Researcher: The binder covers an exposed strand of L-ectoine synthase and the surrounding loops.

The target sequence is MREICHERHETIRNKNNCINLKTASFTSLRVVTKKYNSLFSIHDTTIYKDEILELCYRKNEEYVYIIEGEGEIYDYNTQKNYKLEPNTIYHVSENDKHRLTAKTNLRGICIFTPACRGDIEHDEDGSY

The starting 65-residue minibinder is DDDSIEVLIEADRPLTEEQRRRVRELARRILEDPESGDFDFDEDFNFNIIINKDGEKRVYVFGAQ

Structure prediction before any mutation:
Amino acid sequence: MREICHERHETIRNKNNCINLKTASFTSLRVVTKKYNSLFSIHDTTIYKDEILELCYRKNEEYVYIIEGEGEIYDYNTQKNYKLEPNTIYHVSENDKHRLTAKTNLRGICIFTPACRGDIEHDEDGSY
Amino acid sequence: DDDSIEVLIEADRPLTEEQRRRVRELARRILEDPESGDFDFDEDFNFNIIINKDGEKRVYVFGAQ
Repeated sequence: MREICHERHETIRNKNNCINLKTASFTSLRVVTKKYNSLFSIHDTTIYKDEILELCYRKNEEYVYIIEGEGEIYDYNTQKNYKLEPNTIYHVSENDKHRLTAKTNLRGICIFTPACRGDIEHDEDGSY
Repeated sequence: DDDSIEVLIEADRPLTEEQRRRVRELARRILEDPESGDFDFDEDFNFNIIINKDGEKRVYVFGAQ
């Protein structure tokens, strides 16, 4: 019998020792990972103010819903720059090189497919 | 107008010497041609290469955020 899964953010943080990634430039709470047998991952990620991140995912595509803050995303394929603000959605496919600039702390809900593992994923792109 | 270059490597776990060598080589390639942006890396861990050049900081993120 399968039950509906319901978890609060703080409960997930407390139960999952290897899912809360914190770096000098961003934090990422891995809310849904491959261990839930899902087709996708969901990360709650905050990029710290004034950070400029260069990104290119080799094995995943990503949808990001911005929930807090302001920033920009630069698309290297088209050389276009887009403002990020609450309720902005953007999508990057595999190998889409992009740059994120955080004008404030910039928080988004990031959905990856295929799913990322939270702990011992050893693919060649260095995901958990 | 700083002409200093600082390169830092930040990983989600301690790196072996071989892994550190490969990441340092990648950082050198980024420094030589930062505008190409074509930096493939085939490793099984998450890491950031942080380059602060002349007061401008860029973080190259390898792995899902």

How do they meet?

Modeller: All structures and binding effects here are computed predictions, not experimental findings. On the binder's third strand, Val59 and Val61 pair backbone to backbone with the target strand carrying Ile52 and Glu54. The best design so far serves as the template for each variant.

Researcher: What about glutamate in place of Asp12 and isoleucine in place of Asn46?

Modeller: In the binder's loops, Asp12 grazes target Leu21 and Asn46 rests against target Tyr128. The variant ranks about level, so the template stays. The pose shifts, Glu12 finds no steady partner and Ile46 meets target Leu21. Gains and losses elsewhere may cancel.

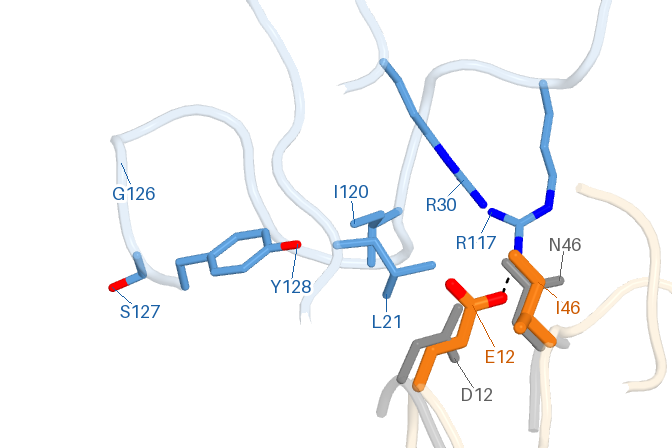
Glutamate in place of Asp12 and isoleucine in place of Asn46, old side chains gray and new orange, with target Leu21, Arg30 and Tyr128 in blue. Dashes in these pictures mark polar contacts in a single prediction; the text goes by what most predictions agree on, which may be fewer bonds.

Researcher: And aspartate in place of Glu43?

Modeller: This loop residue has no lasting target contact. Computed binding hardly moves, and the template stands. Aspartate keeps the charge and likewise goes unpartnered.

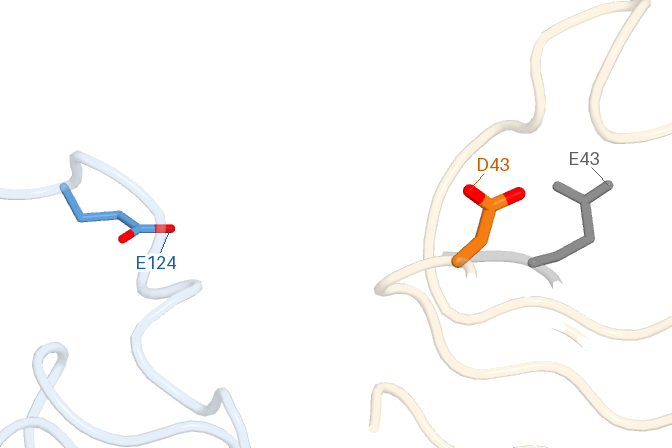
Aspartate in place of Glu43, with target Glu124.

Researcher: Tyrosine in place of Val61?

Modeller: This third-strand valine nestles against target Phe26, Leu53 and Leu55. The variant comes out far behind in the prediction and is dropped. No reliable pose emerges; the large, polar-tipped ring probably cannot fit that hydrophobic patch.

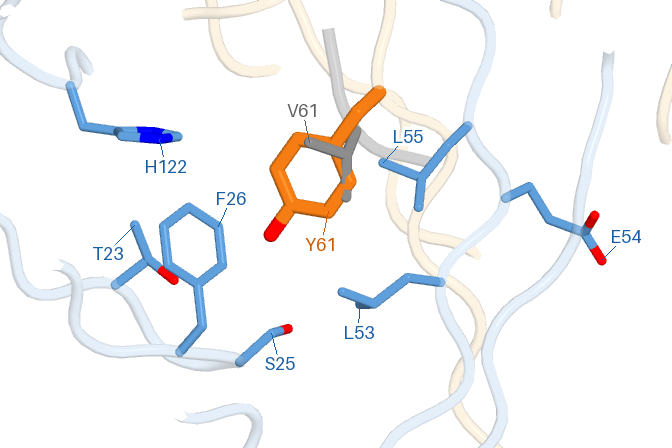
Tyrosine in place of Val61, with target Phe26, Leu53 and Leu55.

Researcher: Serine in place of Thr16?

Modeller: Thr16 lies in a loop off the interface. The ranking is essentially unchanged, and threonine stays. Serine also makes no steady contact, so the lost methyl seems unimportant.

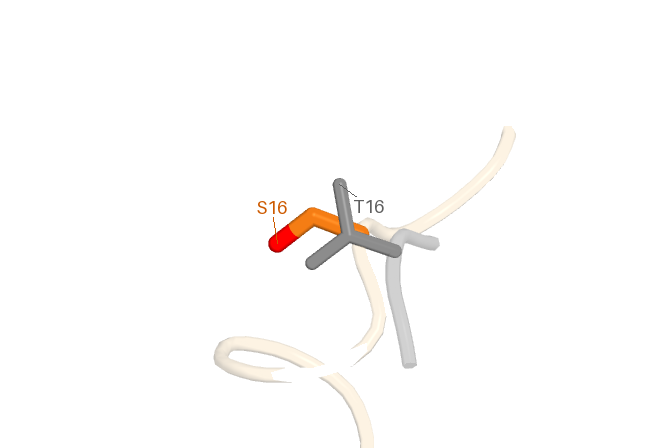
Serine in place of Thr16, with no target residue nearby.

Researcher: What does arginine in place of Lys57 do?

Modeller: The lysine, on the third strand, forms a salt bridge with target Glu51. The change is expected to enhance affinity and enters the template. In a shifted pose, arginine keeps the bridge, lies against Glu51 and hydrogen-bonds to target Ser25. Its broad guanidinium group plausibly serves both partners at once.

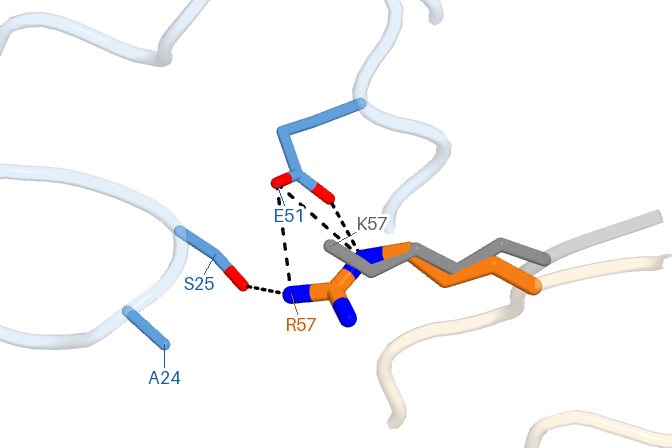
Arginine in place of Lys57, with target Ala24, Ser25 and Glu51.

Researcher: Threonine in place of Ile50, with leucine in place of Val59?

Modeller: Ile50, on the second strand, brushes target Ala24 and Ser25, while Val59 sits against target Ser25 and Leu53. Computed binding goes down, and neither change is kept. Thr50 loses contact. Leu59 additionally reaches target Phe26, but the pose shifts and binder Glu10 leaves target Thr23 and Ala24. Leucine's bulk or threonine's polarity could be responsible.

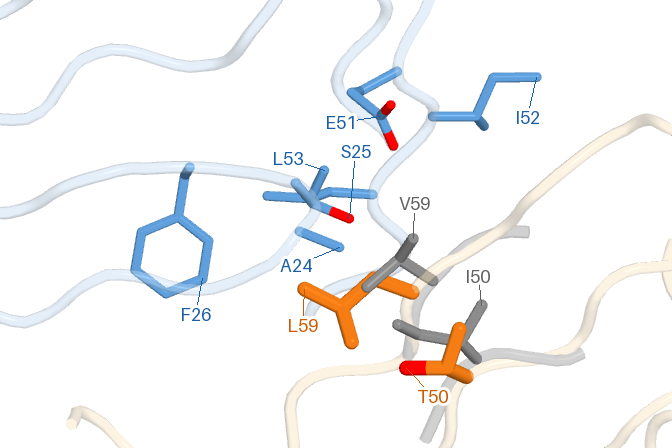
Threonine in place of Ile50 and leucine in place of Val59, with target Ser25, Phe26 and Leu53.

Researcher: Aspartate in place of Glu35, with tryptophan in place of Phe39?

Modeller: These loop residues only skim target Lys97 and Arg58, respectively. The pair ranks lower and is set aside. Asp35 grazes target Tyr76, and Trp39 covers target Glu54, Tyr76 and Lys97. Binder Val59 loses target Ser25, a possible cost that cannot be assigned to either change alone.

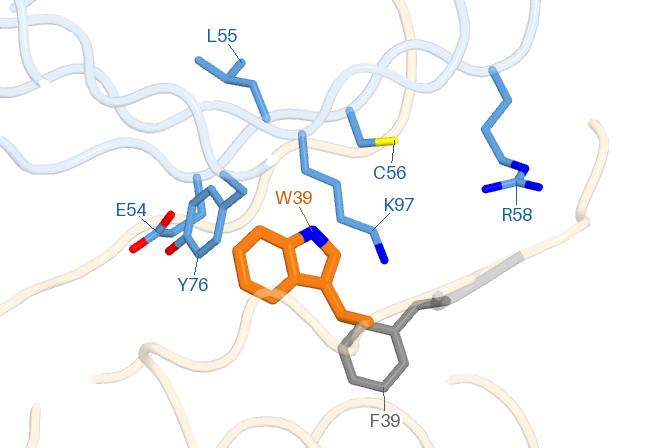
Tryptophan in place of Phe39, with target Glu54, Tyr76 and Lys97.

Researcher: Asparagine in place of Gln65?

Modeller: The binder's terminal glutamine touches target Phe26, its backbone hydrogen-bonding to target Ser28 and His43. The change is expected to reduce affinity, so glutamine stays. Asn65 turns to target Arg30 and Phe112 instead. One methylene shorter, it may be unable to reach Phe26 while holding the original backbone bonds.

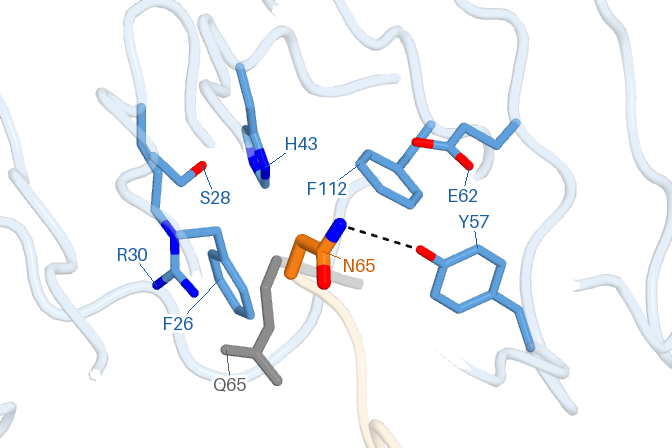
Asparagine in place of Gln65, with target Phe26, Ser28, Arg30, His43 and Phe112.

Researcher: Histidine in place of Val59?

Modeller: Valine contacts target Ser25 and Leu53 within the strand pairing. Computed binding falls sharply, and the template holds. Histidine keeps the pairing, adds target Thr23 and Phe26 and hydrogen-bonds to Ser25, yet the pose shifts and binder Glu10 again loses its hold. A larger side chain here seems to displace neighbouring contacts.

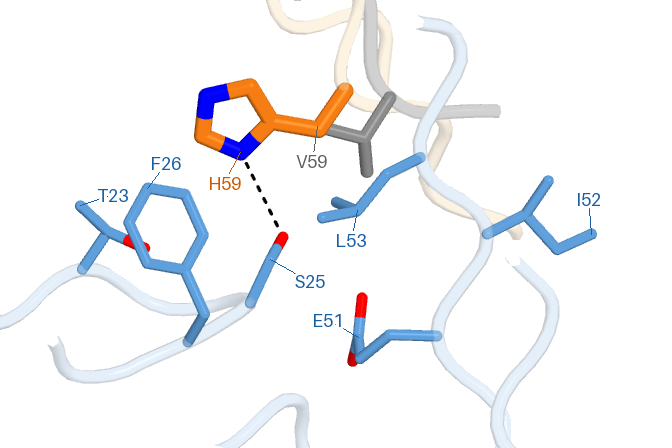
Histidine in place of Val59, with target Thr23, Ser25, Phe26 and Leu53.

Researcher: How about glutamate in place of Asp12 with aspartate in place of Asn46?

Modeller: In this template, Asp12 touches target Leu21 and Ile120 and forms a salt bridge with target Arg30, which Asn46 just reaches. The variant comes out ahead in the prediction and becomes the template. Glu12 keeps Leu21 and the bridge, adding a hydrogen bond to target His122; Asp46 brushes target Gly118. Longer reach and extra negative charge near target arginines may both help. Glu12 brought no gain alongside Ile46 earlier, so neither change earns sole credit.

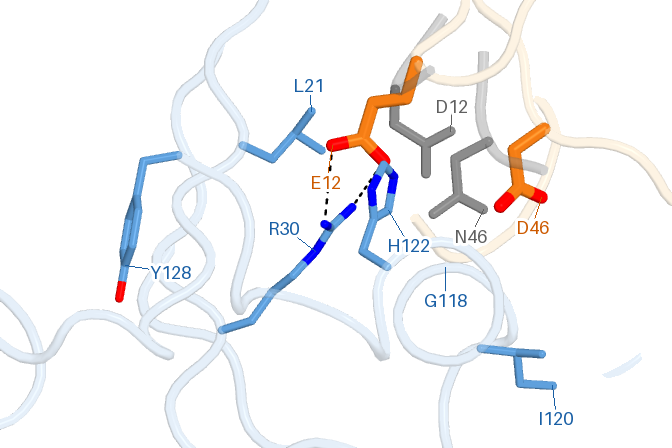
Glutamate in place of Asp12 and aspartate in place of Asn46, with target Leu21, Arg30, Gly118 and His122.

Researcher: Threonine in place of Ala64?

Modeller: This alanine in the binder's tail tucks against target Tyr57, Asn60 and Phe112. The variant ranks lower and is discarded. Threonine only skims target Asn60 and Cys116, suggesting that its branched side chain is too wide to settle in.

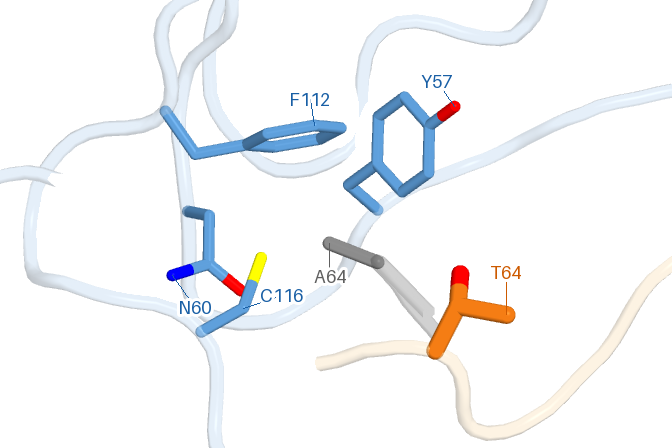
Threonine in place of Ala64, with target Tyr57, Asn60, Phe112 and Cys116.

Researcher: Arginine in place of Phe39, plus serine in place of Ala64?

Modeller: Phe39 now lies against target Glu54, Leu55, Tyr76 and Lys97, and Ala64 occupies the same niche. Predicted affinity is about the same, so the template remains. Arg39 merely grazes target Arg58, while Ser64 hydrogen-bonds to target Asn60 and touches target Phe112 and Cys116. Serine appears small enough, though the changes could offset each other.

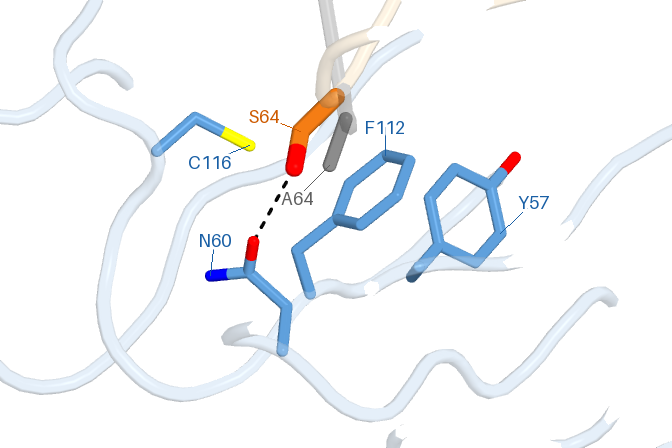
Serine in place of Ala64, with target Tyr57, Asn60, Phe112 and Cys116.

Researcher: And glycine in place of Ala64?

Modeller: That removes the methyl beside target Tyr57, Asn60 and Phe112. The variant ranks far lower, and alanine stays. Glycine holds no steady contact, probably because it leaves the niche empty and loosens the tail.

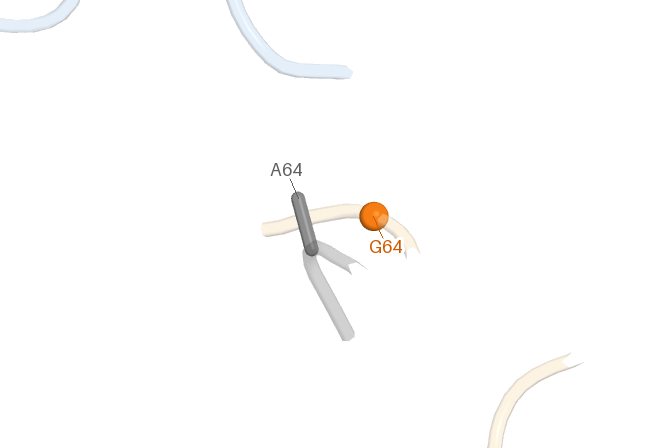
Glycine in place of Ala64, with the old binder laid onto the new pose and no target residue close enough to draw.

Researcher: Lysine in place of Arg57?

Modeller: Arginine engages target Ser25 and Glu51. The reversal comes out behind in the prediction, so arginine is retained. Lysine makes the same contacts here, leaving no local explanation, although binder Glu10 and Glu12 lose some of theirs.

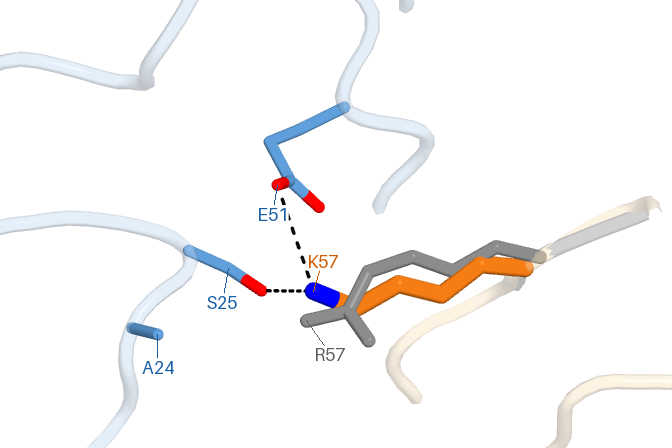
Lysine in place of Arg57, with target Ala24, Ser25 and Glu51.

Researcher: Proline in place of Glu17?

Modeller: Glu17 sits in the binder's first helix, with no steady target partner. Computed binding goes up, and proline joins the template. It has no partner either, so contacts do not explain the gain. Its rigid ring might stabilize the start of the helix.

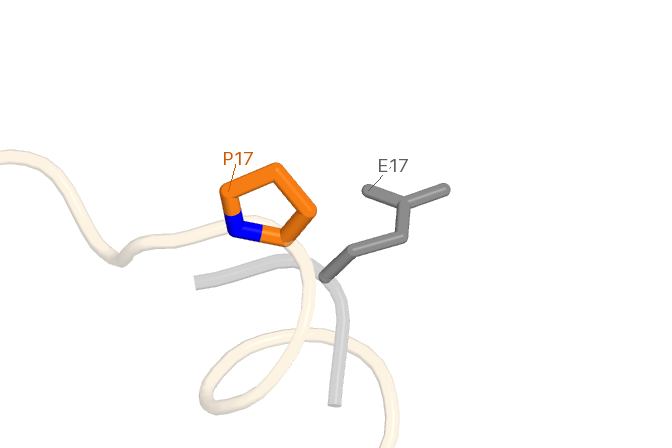
Proline in place of Glu17, with no target residue nearby.

Researcher: What about tryptophan in place of Phe39 on its own?

Modeller: In the current template, this loop phenylalanine has no lasting target contact. The change is expected to reduce affinity and is not kept. Tryptophan again covers target Glu54, Tyr76 and Lys97. Those added contacts do not explain the loss, though shielding charged groups from water may be costly.

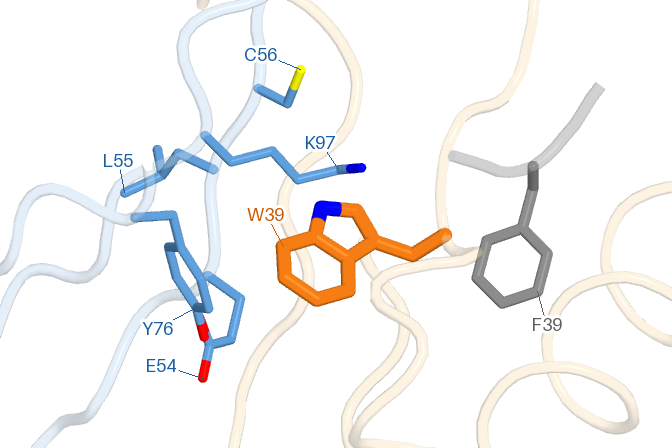
Tryptophan in place of Phe39, with the old binder laid onto the new pose beside target Glu54, Tyr76 and Lys97.

Researcher: Which design ranks highest overall?

Modeller: The one carrying Glu12, Pro17, Asp46 and Arg57. It ranks far above the start, with a confidently predicted interface in which Asp46 forms a salt bridge with target Arg117.

Its sequence is DDDSIEVLIEAERPLTPEQRRRVRELARRILEDPESGDFDFDEDFDFNIIINKDGERRVYVFGAQ

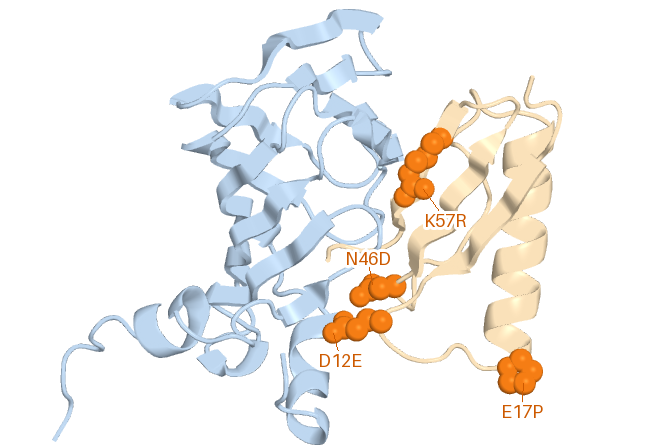
The whole final complex, target pale blue and binder pale orange, with side chains that differ from the start as orange spheres.

Researcher: So what does this target want from a binder?

Modeller: The predictions favor a strand paired with target Ile52 and Glu54, with compact valines at binder positions 59 and 61 against target Leu53 and its neighbours. They prefer arginine to lysine at binder position 57, facing target Glu51 and Ser25. The binder's tail does best with a small side chain at 64, alanine or perhaps serine, and glutamine at 65 against target Phe26.

Around that core, they favor acidic binder residues: Glu10 by target Thr23 and Ala24, and, taken together, Glu12 by target Arg30 and His122 and Asp46 by target Arg117. Binder Pro17 helps from outside the interface.

They disfavor extra bulk at binder positions 59 and 61, glycine or threonine at 64, a shorter amide at 65 and tryptophan at 39. A larger side chain can touch more of this target and still lower predicted affinity.